A nanobody against a four-helix bundle copper-binding protein

The nanobody covers a patch formed by the first and last helices of its target, a four-helix bundle copper-binding protein from Flavobacteriales. The last helix offers glutamates interspersed with small hydrophobic residues, and the first contributes a lysine. Every structure and outcome here is computed, and no binding has been measured.

The target sequence: MRNEKLINALGNCINHCNYCADACLDEDNVKMMKDCIRIDRVCAEACAALNQILATSYSDVNALVEYCKKVCQDCADECDKHDHQHCKDCAQACRECVEACEVYLA

The starting nanobody: QVQLAETGGGLVQPGGARTLSCAASESDIRVILMGWYRQAPGKPRELVAEIWRRGATYYGDSLKGRFTISRDNAANTVNLQMNNLAPEDTALYYCNAYIDRGGRVREYWGQGTQVTVSS

Predicted complex (target, then binder):
Amino acid sequence: MRNEKLINALGNCINHCNYCADACLDEDNVKMMKDCIRIDRVCAEACAALNQILATSYSDVNALVEYCKKVCQDCADECDKHDHQHCKDCAQACRECVEACEVYLA
Amino acid sequence: QVQLAETGGGLVQPGGARTLSCAASESDIRVILMGWYRQAPGKPRELVAEIWRRGATYYGDSLKGRFTISRDNAANTVNLQMNNLAPEDTALYYCNAYIDRGGRVREYWGQGTQVTVSS
């Protein structure tokens, strides 16, 4: 499939970001998770848009790949502030997505 | 300049084994993705195996199970263990890498190392 490396990384990242945002709502002090929830949701939306476009033959995508790379890095940095497993897993998936964006833009 | 050095090619009998190695030449680099492609005469170049910096591995569709890619703890060397080699594995094997140097990621190719499996 065209762009399979980046499409797979985006899919995994989308899933982890959506799960992490939902899991944050069940934490005892949900107010402390507000920034994590927000960036998880932003990251999932941006990555979903890019993922769907990459499945087409439309090629003028580099600006969106750069944006997704930045948001994935921001999401990983925010998730790293928290000591919950869903945050650690999400940060890992986001960092893998950053690297997939880097390879795509090479 | 970053260069990729491939070693381990040569002649092998059917059923034999070989390990290919590829090393990146510079320090102070971040190797994001390394792997191997191969090209037999008259055929297109195809993915053999690749390994990402964080450990994920992927193999060409017809090669899974006989070949294993691994990464040295030094992080700049990748090895391809090839087992139960057959004449159809005869090809020029190329190291490929995506390497971050100074914030810029570039693709690199080795010159290739020949593996020949005699019948």
């Amino acid at each position: 499939m065209r762009n399979e490396k980046l499409i797979n990384a985006l899919g995994n990242c989308i899933n982890h970001c959506n799960y992490c945002a939902d899991a944050c709502l069940d934490e005892d002090n949900v107010k402390m998770m507000k920034d994590c929830i927000r960036i998880d949701r932003v990251c999932a939306e941006a990555c979903a848009a890019l993922n769907q476009i990459l499945a087409t033959s439309y090629s003028d995508v580099n600006a969106l790949v750069e944006y997704c790379k930045k948001v994935c890095q921001d999401c990983a940095d925010e998730c790293d502030k928290h000591d919950h497993q869903h945050c650690k897993d999400c940060a890992q998936a986001c960092r893998e997505c950053v690297e997939a964006c880097e390879v795509y833009l090479a | 300049q970053v260069q990729l050095a491939e070693t381990g090619g040569g002649l092998v009998q059917p059923g034999g084994a070989r390990t290919l190695s590829c090393a990146a030449s510079e320090s102070d680099i971040r190797v994001i993705l390394m792997g191997w492609y191969r090209q037999a005469p008259g055929k297109p170049r195809e993915l053999v195996a690749e390994i990402w910096r964080r450990g994920a591995t992927y193999y060409g569709d017809s090669l899974k199970g006989r070949f294993t890619i691994s990464r040295d703890n030094a992080a700049n060397t990748v090895n391809l263990q090839m087992n139960n080699l057959a004449p159809e594995d005869t090809a020029l094997y190329y190291c490929n890498a995506y390497i971050d140097r100074g914030g810029r990621v570039r693709e690199y190719w080795g010159q290739g190392t020949q593996v020949t499996v005699s019948s």

Residues are numbered sequentially along each chain, with no antibody numbering scheme. In the binder's CDR1, R30 forms salt bridges with target E99 and E102, while I32 and L33 meet target V103. In CDR2, E50 pairs with target K5, W52 lies across both helices, and R53 and R54 pair with target E99. CDR3 covers the target's C-terminal end. Every substitution below is in the binder and is made on the running best, initially this starting design.

With Y98A in place, the target is predicted to be engaged far worse than by the running best. This CDR3 tyrosine rests against target V103 and A106, and with alanine the nanobody has no reliable pose. A methyl group probably cannot cover the hydrophobic surface that the ring does.

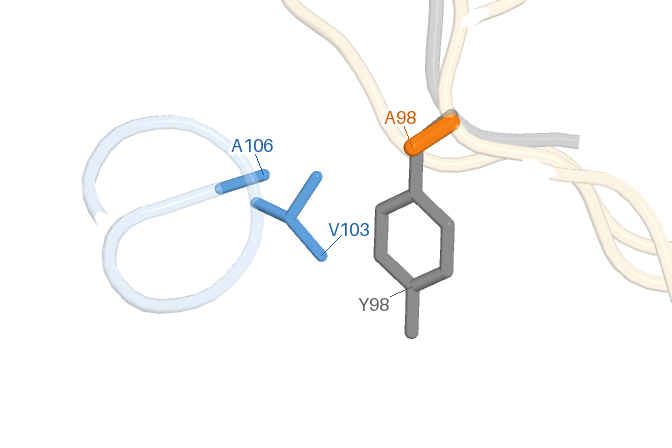
Y98A beside target V103 and A106, with the old side chain in gray, the new one in orange and target residues in blue. Here and below, any dashes link polar atoms that lie close in one sampled model; only those that persist from model to model count as bonds in the text.

The predicted affinity conferred by Y98R trails that of the running best by a wide margin. Again, no dependable pose replaces the tyrosine's contacts with target V103 and A106. Arginine is long but flexible and charged, so the two results suggest that this spot needs a broad, largely nonpolar side chain.

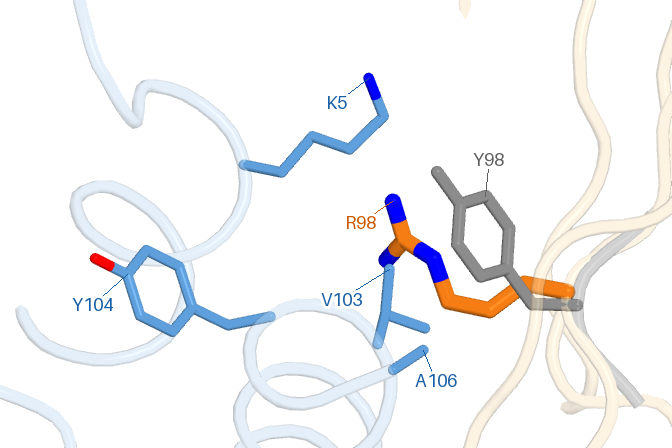
Y98R, laid onto the earlier design's pose, near target K5, V103, Y104 and A106.

Binding-wise, the V105I variant is predicted to be severely impaired. The CDR3 valine touches target E102 and A106, whereas isoleucine keeps only E102. Binder R30, I32 and D100 all lose their contact with E102, although binder Y37 gains a hydrogen bond to target K5. One extra carbon seems enough to shift how the nanobody sits.

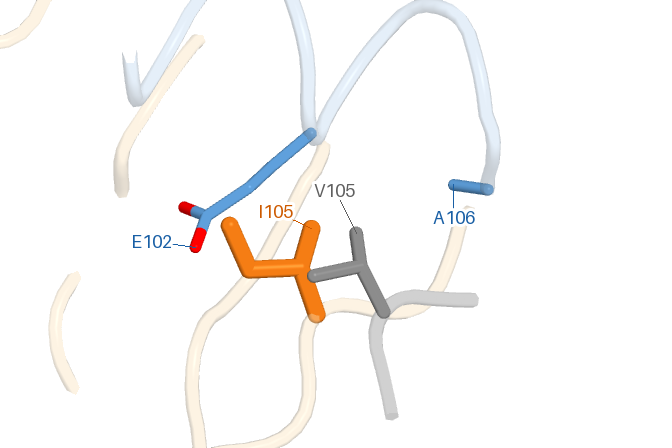
V105I beside target E102 and A106.

All told, the R53Q variant is expected to bind the target about as well as the running best. In CDR2, glutamine replaces the salt bridge to target E99 with a hydrogen bond and still lies against that residue. Binder W52 gains contact with E99, while R30 loses its bridge to it and R54 leaves target E96. A neutral hydrogen-bond donor apparently suffices, but with no gain, arginine stays.

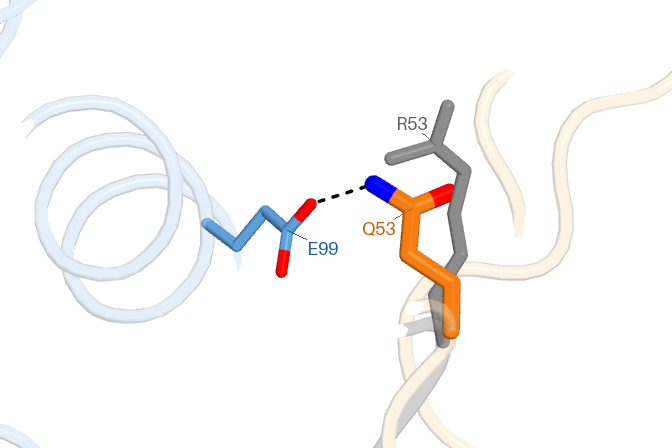
R53Q beside target E99.

Against the target, the I32R variant performs far worse in the prediction than the running best. Isoleucine nestles among target E99, E102 and V103, and arginine leaves the placement of the nanobody uncertain. The glutamates might seem to invite a positive charge, but this position probably serves to cover their carbon stems and the valine.

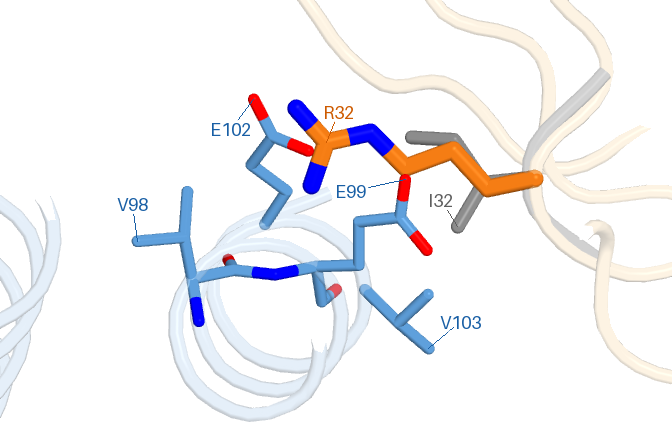
I32R, laid onto the earlier design's pose, near target V98, E99, E102 and V103.

V105W is likely a major setback for predicted binding. Valine fits against target E102 and A106, but with tryptophan no credible complex emerges. Together with the isoleucine result, this suggests there is little room for anything larger than valine.

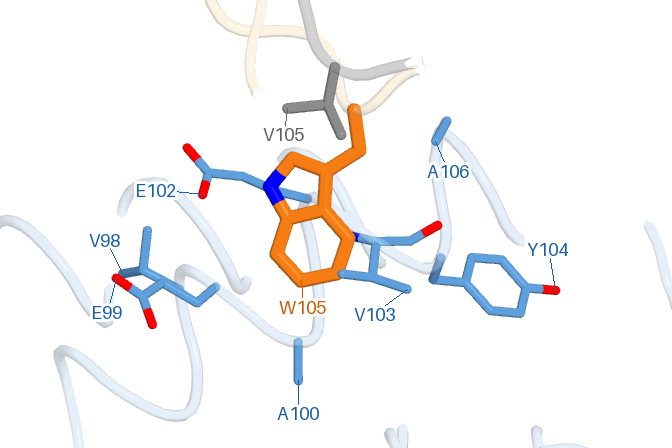
V105W, laid onto the earlier design's pose, near target E99, E102, V103 and A106.

With I32K in place, the modelled engagement of the target is much poorer than with the running best. Lysine, like arginine, yields no trustworthy pose in place of isoleucine's contacts with target E99, E102 and V103. Both results point to a preference for a compact hydrophobe over a long cation.

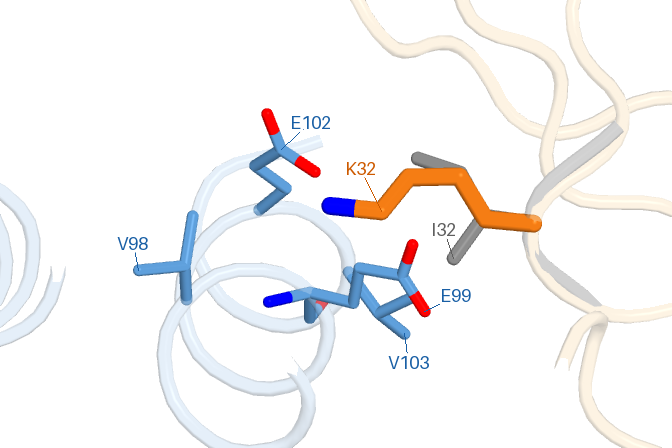
I32K, laid onto the earlier design's pose, near target V98, E99, E102 and V103.

The computed affinity conferred by L33M trails that of the running best. This CDR1 leucine spans target K5 and V103, one on each helix, whereas methionine makes no consistent contact with the target. The two are similarly hydrophobic, so leucine's branched shape may be what matters.

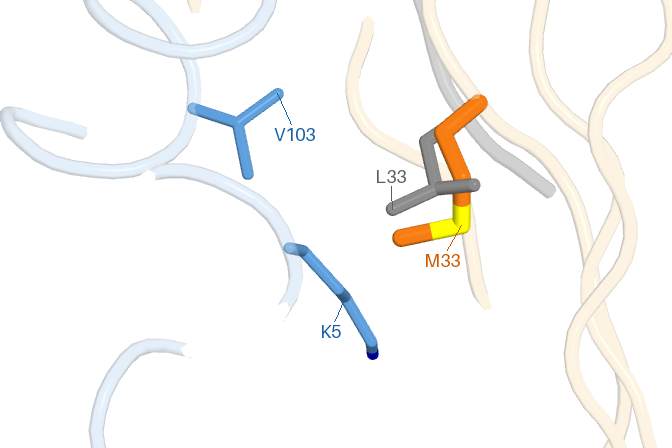
L33M beside target K5 and V103.

For binding, the L33F variant is predicted to be impaired. Phenylalanine keeps the contact with target V103 but gives up K5. A flat ring, like a flexible chain, seems less able than leucine to meet both helices. The starting design remains the running best.

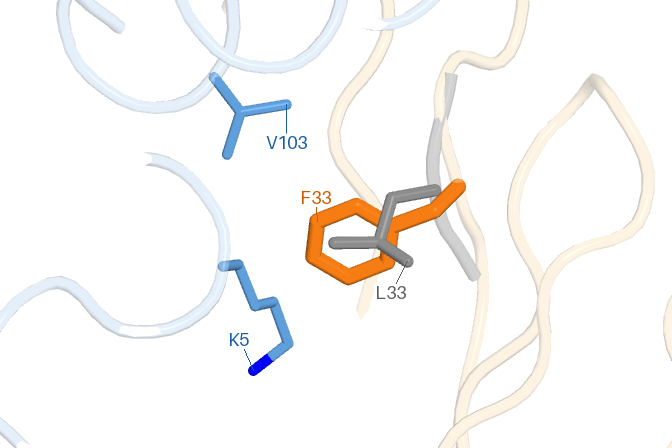
L33F beside target K5 and V103.

All told, the R53K variant is expected to bind the target more weakly. Arginine lies against target E99 and forms a salt bridge with it, while lysine only grazes it, and binder W52 picks up contact there. Since neutral glutamine is tolerated, a well-placed polar interaction appears to count for more than charge alone.

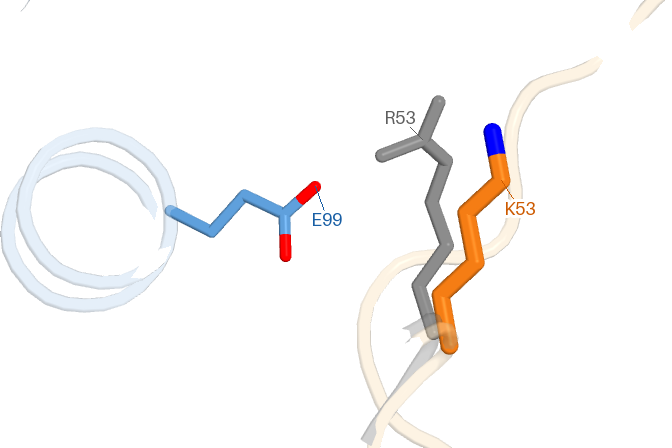
R53K beside target E99.

Against the target, the R54Y variant is predicted to perform better than the running best. This CDR2 arginine touches target R95, E96 and E99 and forms a salt bridge with E99, but it also puts positive charge next to R95. Tyrosine gives up the bridge and lies against E96. Elsewhere, binder Y58 comes to rest on target K5 and hydrogen-bonds to N8. Relief of repulsion and the added grip on the first helix may both contribute. R54Y is carried forward.

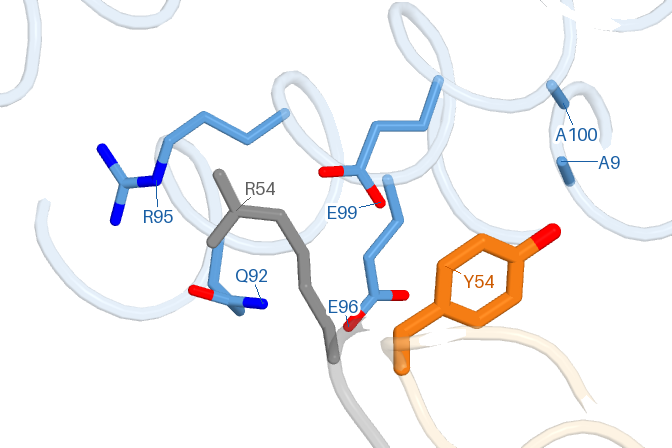
R54Y near target Q92, R95, E96 and E99.

R53P is likely a setback for modelled binding. Proline touches target E99 but cannot keep arginine's salt bridge. Binder W52 gains contact with E99, while I32 loses target V103 and Y58 loses its hydrogen bond to N8. Proline has no hydrogen-bond donor and restricts the backbone, either of which could explain the loss.

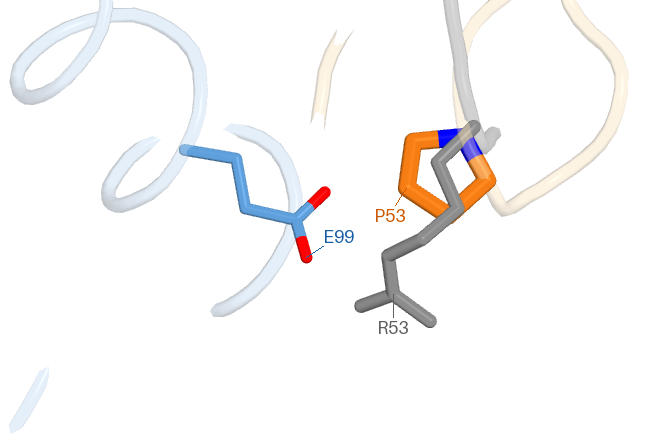
R53P beside target E99.

With W52F in place, the target is predicted to be engaged far better than by the running best. Tryptophan touches target K5, A100 and V103. Phenylalanine keeps K5 and A100 and releases V103, while binder L33 regains contact with K5. The contacts alone do not explain so large a gain, but a smaller, wholly nonpolar ring may settle more easily between the helices. W52F joins R54Y in the running best.

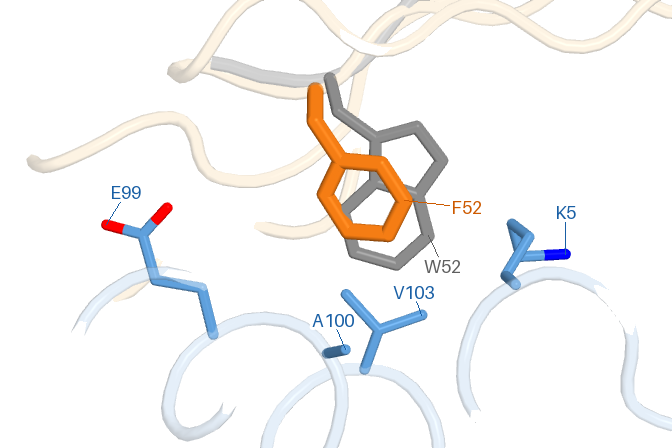
W52F near target K5, E99, A100 and V103.

The expected affinity conferred by Y54A falls below that of the running best. In the running best, the tyrosine now lies along target E96 and E99. Alanine still touches E96, and its backbone hydrogen-bonds to target Q92 and E99. Binder F52 and the R53 backbone gain contacts with E99, as V105 does with A106. However, R30 and R53 lose their salt bridges to E99, and I32 leaves V103. The ring may help hold the arrangement that supports those interactions.

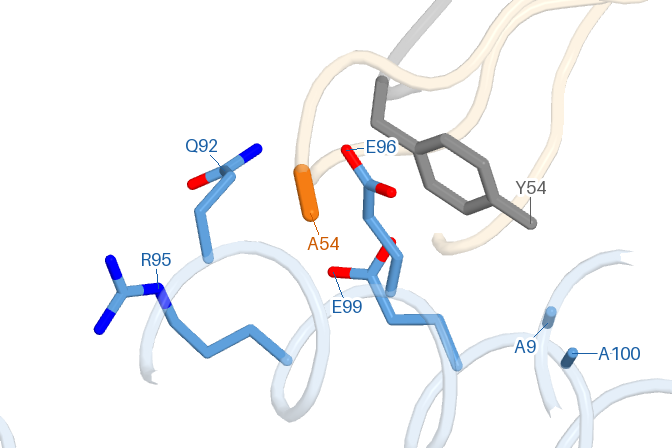
Y54A near target Q92, E96 and E99.

In binding terms, the F52Y variant is computed to be impaired. Tyrosine keeps phenylalanine's contacts with target K5 and A100 and adds V103, and binder V105 gains target A106. Touching more of the target does not help here. The added hydroxyl may crowd the site or be buried without a partner, which would fit tryptophan, also larger and partly polar, trailing phenylalanine.

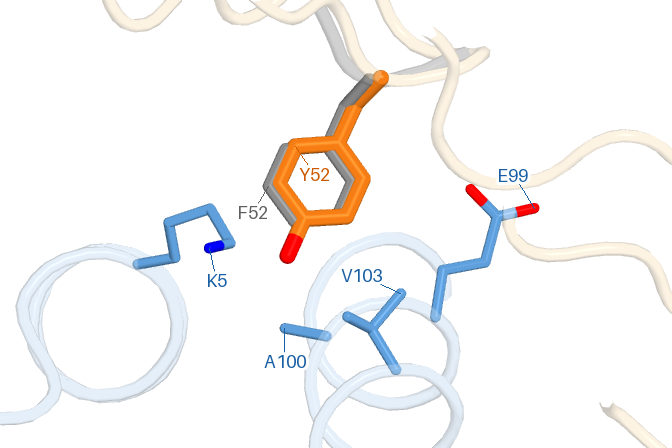
F52Y near target K5, A100 and V103.

All told, the Y54K variant is predicted to bind the target much more weakly. Lysine retains tyrosine's contact with target E96, loses E99 and forms no salt bridge. It probably covers less surface while bringing a charge with no partner, though the contacts do not fully account for the size of the drop.

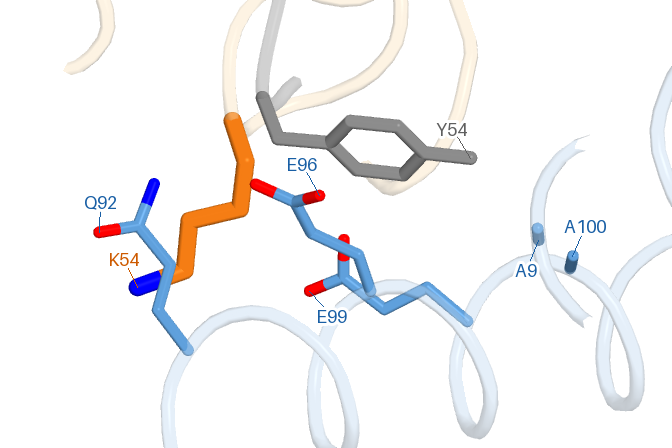
Y54K near target Q92, E96 and E99.

Against the target, the Y54R variant performs worse in the model than the running best. The restored arginine keeps the contacts with target E96 and E99, adds a salt bridge to E99 and a hydrogen bond to Q92, and again presses against the positively charged R95. Those polar bonds may explain why it loses less than lysine, but the neutral ring is preferred with either tryptophan or phenylalanine at binder position 52.

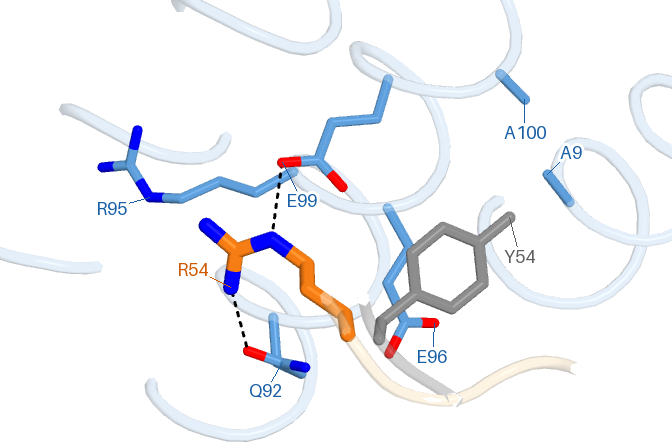
Y54R near target Q92, R95, E96 and E99.

The best design overall carries W52F and R54Y. It is predicted to bind far better than the starting nanobody, and its modelled interface is well defined.

Its sequence: QVQLAETGGGLVQPGGARTLSCAASESDIRVILMGWYRQAPGKPRELVAEIFRYGATYYGDSLKGRFTISRDNAANTVNLQMNNLAPEDTALYYCNAYIDRGGRVREYWGQGTQVTVSS

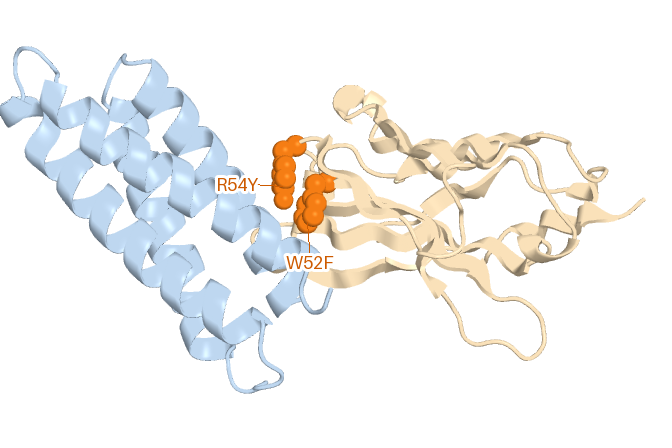
The final complex, with the target in pale blue, the binder in pale orange and the side chains that differ from the start as orange spheres.

For this target, the predictions favor closely fitted nonpolar side chains over V103, A100 and A106. On the binder, that means a compact hydrophobe at 32, leucine at 33, a plain phenyl ring at 52, tyrosine at 98 and the small valine at 105. Beside target E96 and E99, they favor a neutral aromatic at 54 and a residue at 53 that can bond to E99, with arginine and glutamine about equal where compared. Binder R30 pairs with target E99 and E102, E50 pairs with K5, and Y58 meets E4, K5 and N8, though these binder positions are untested.

The predictions disfavor extra bulk at binder positions 52 and 105, methionine or phenylalanine at 33, lysine or proline at 53, and removal of the ring at 54 or 98. They also disfavor positive charge at 32, 54 and 98. Although this surface is rich in glutamate, shape and fit appear to matter more than added charge or a longer list of contacts.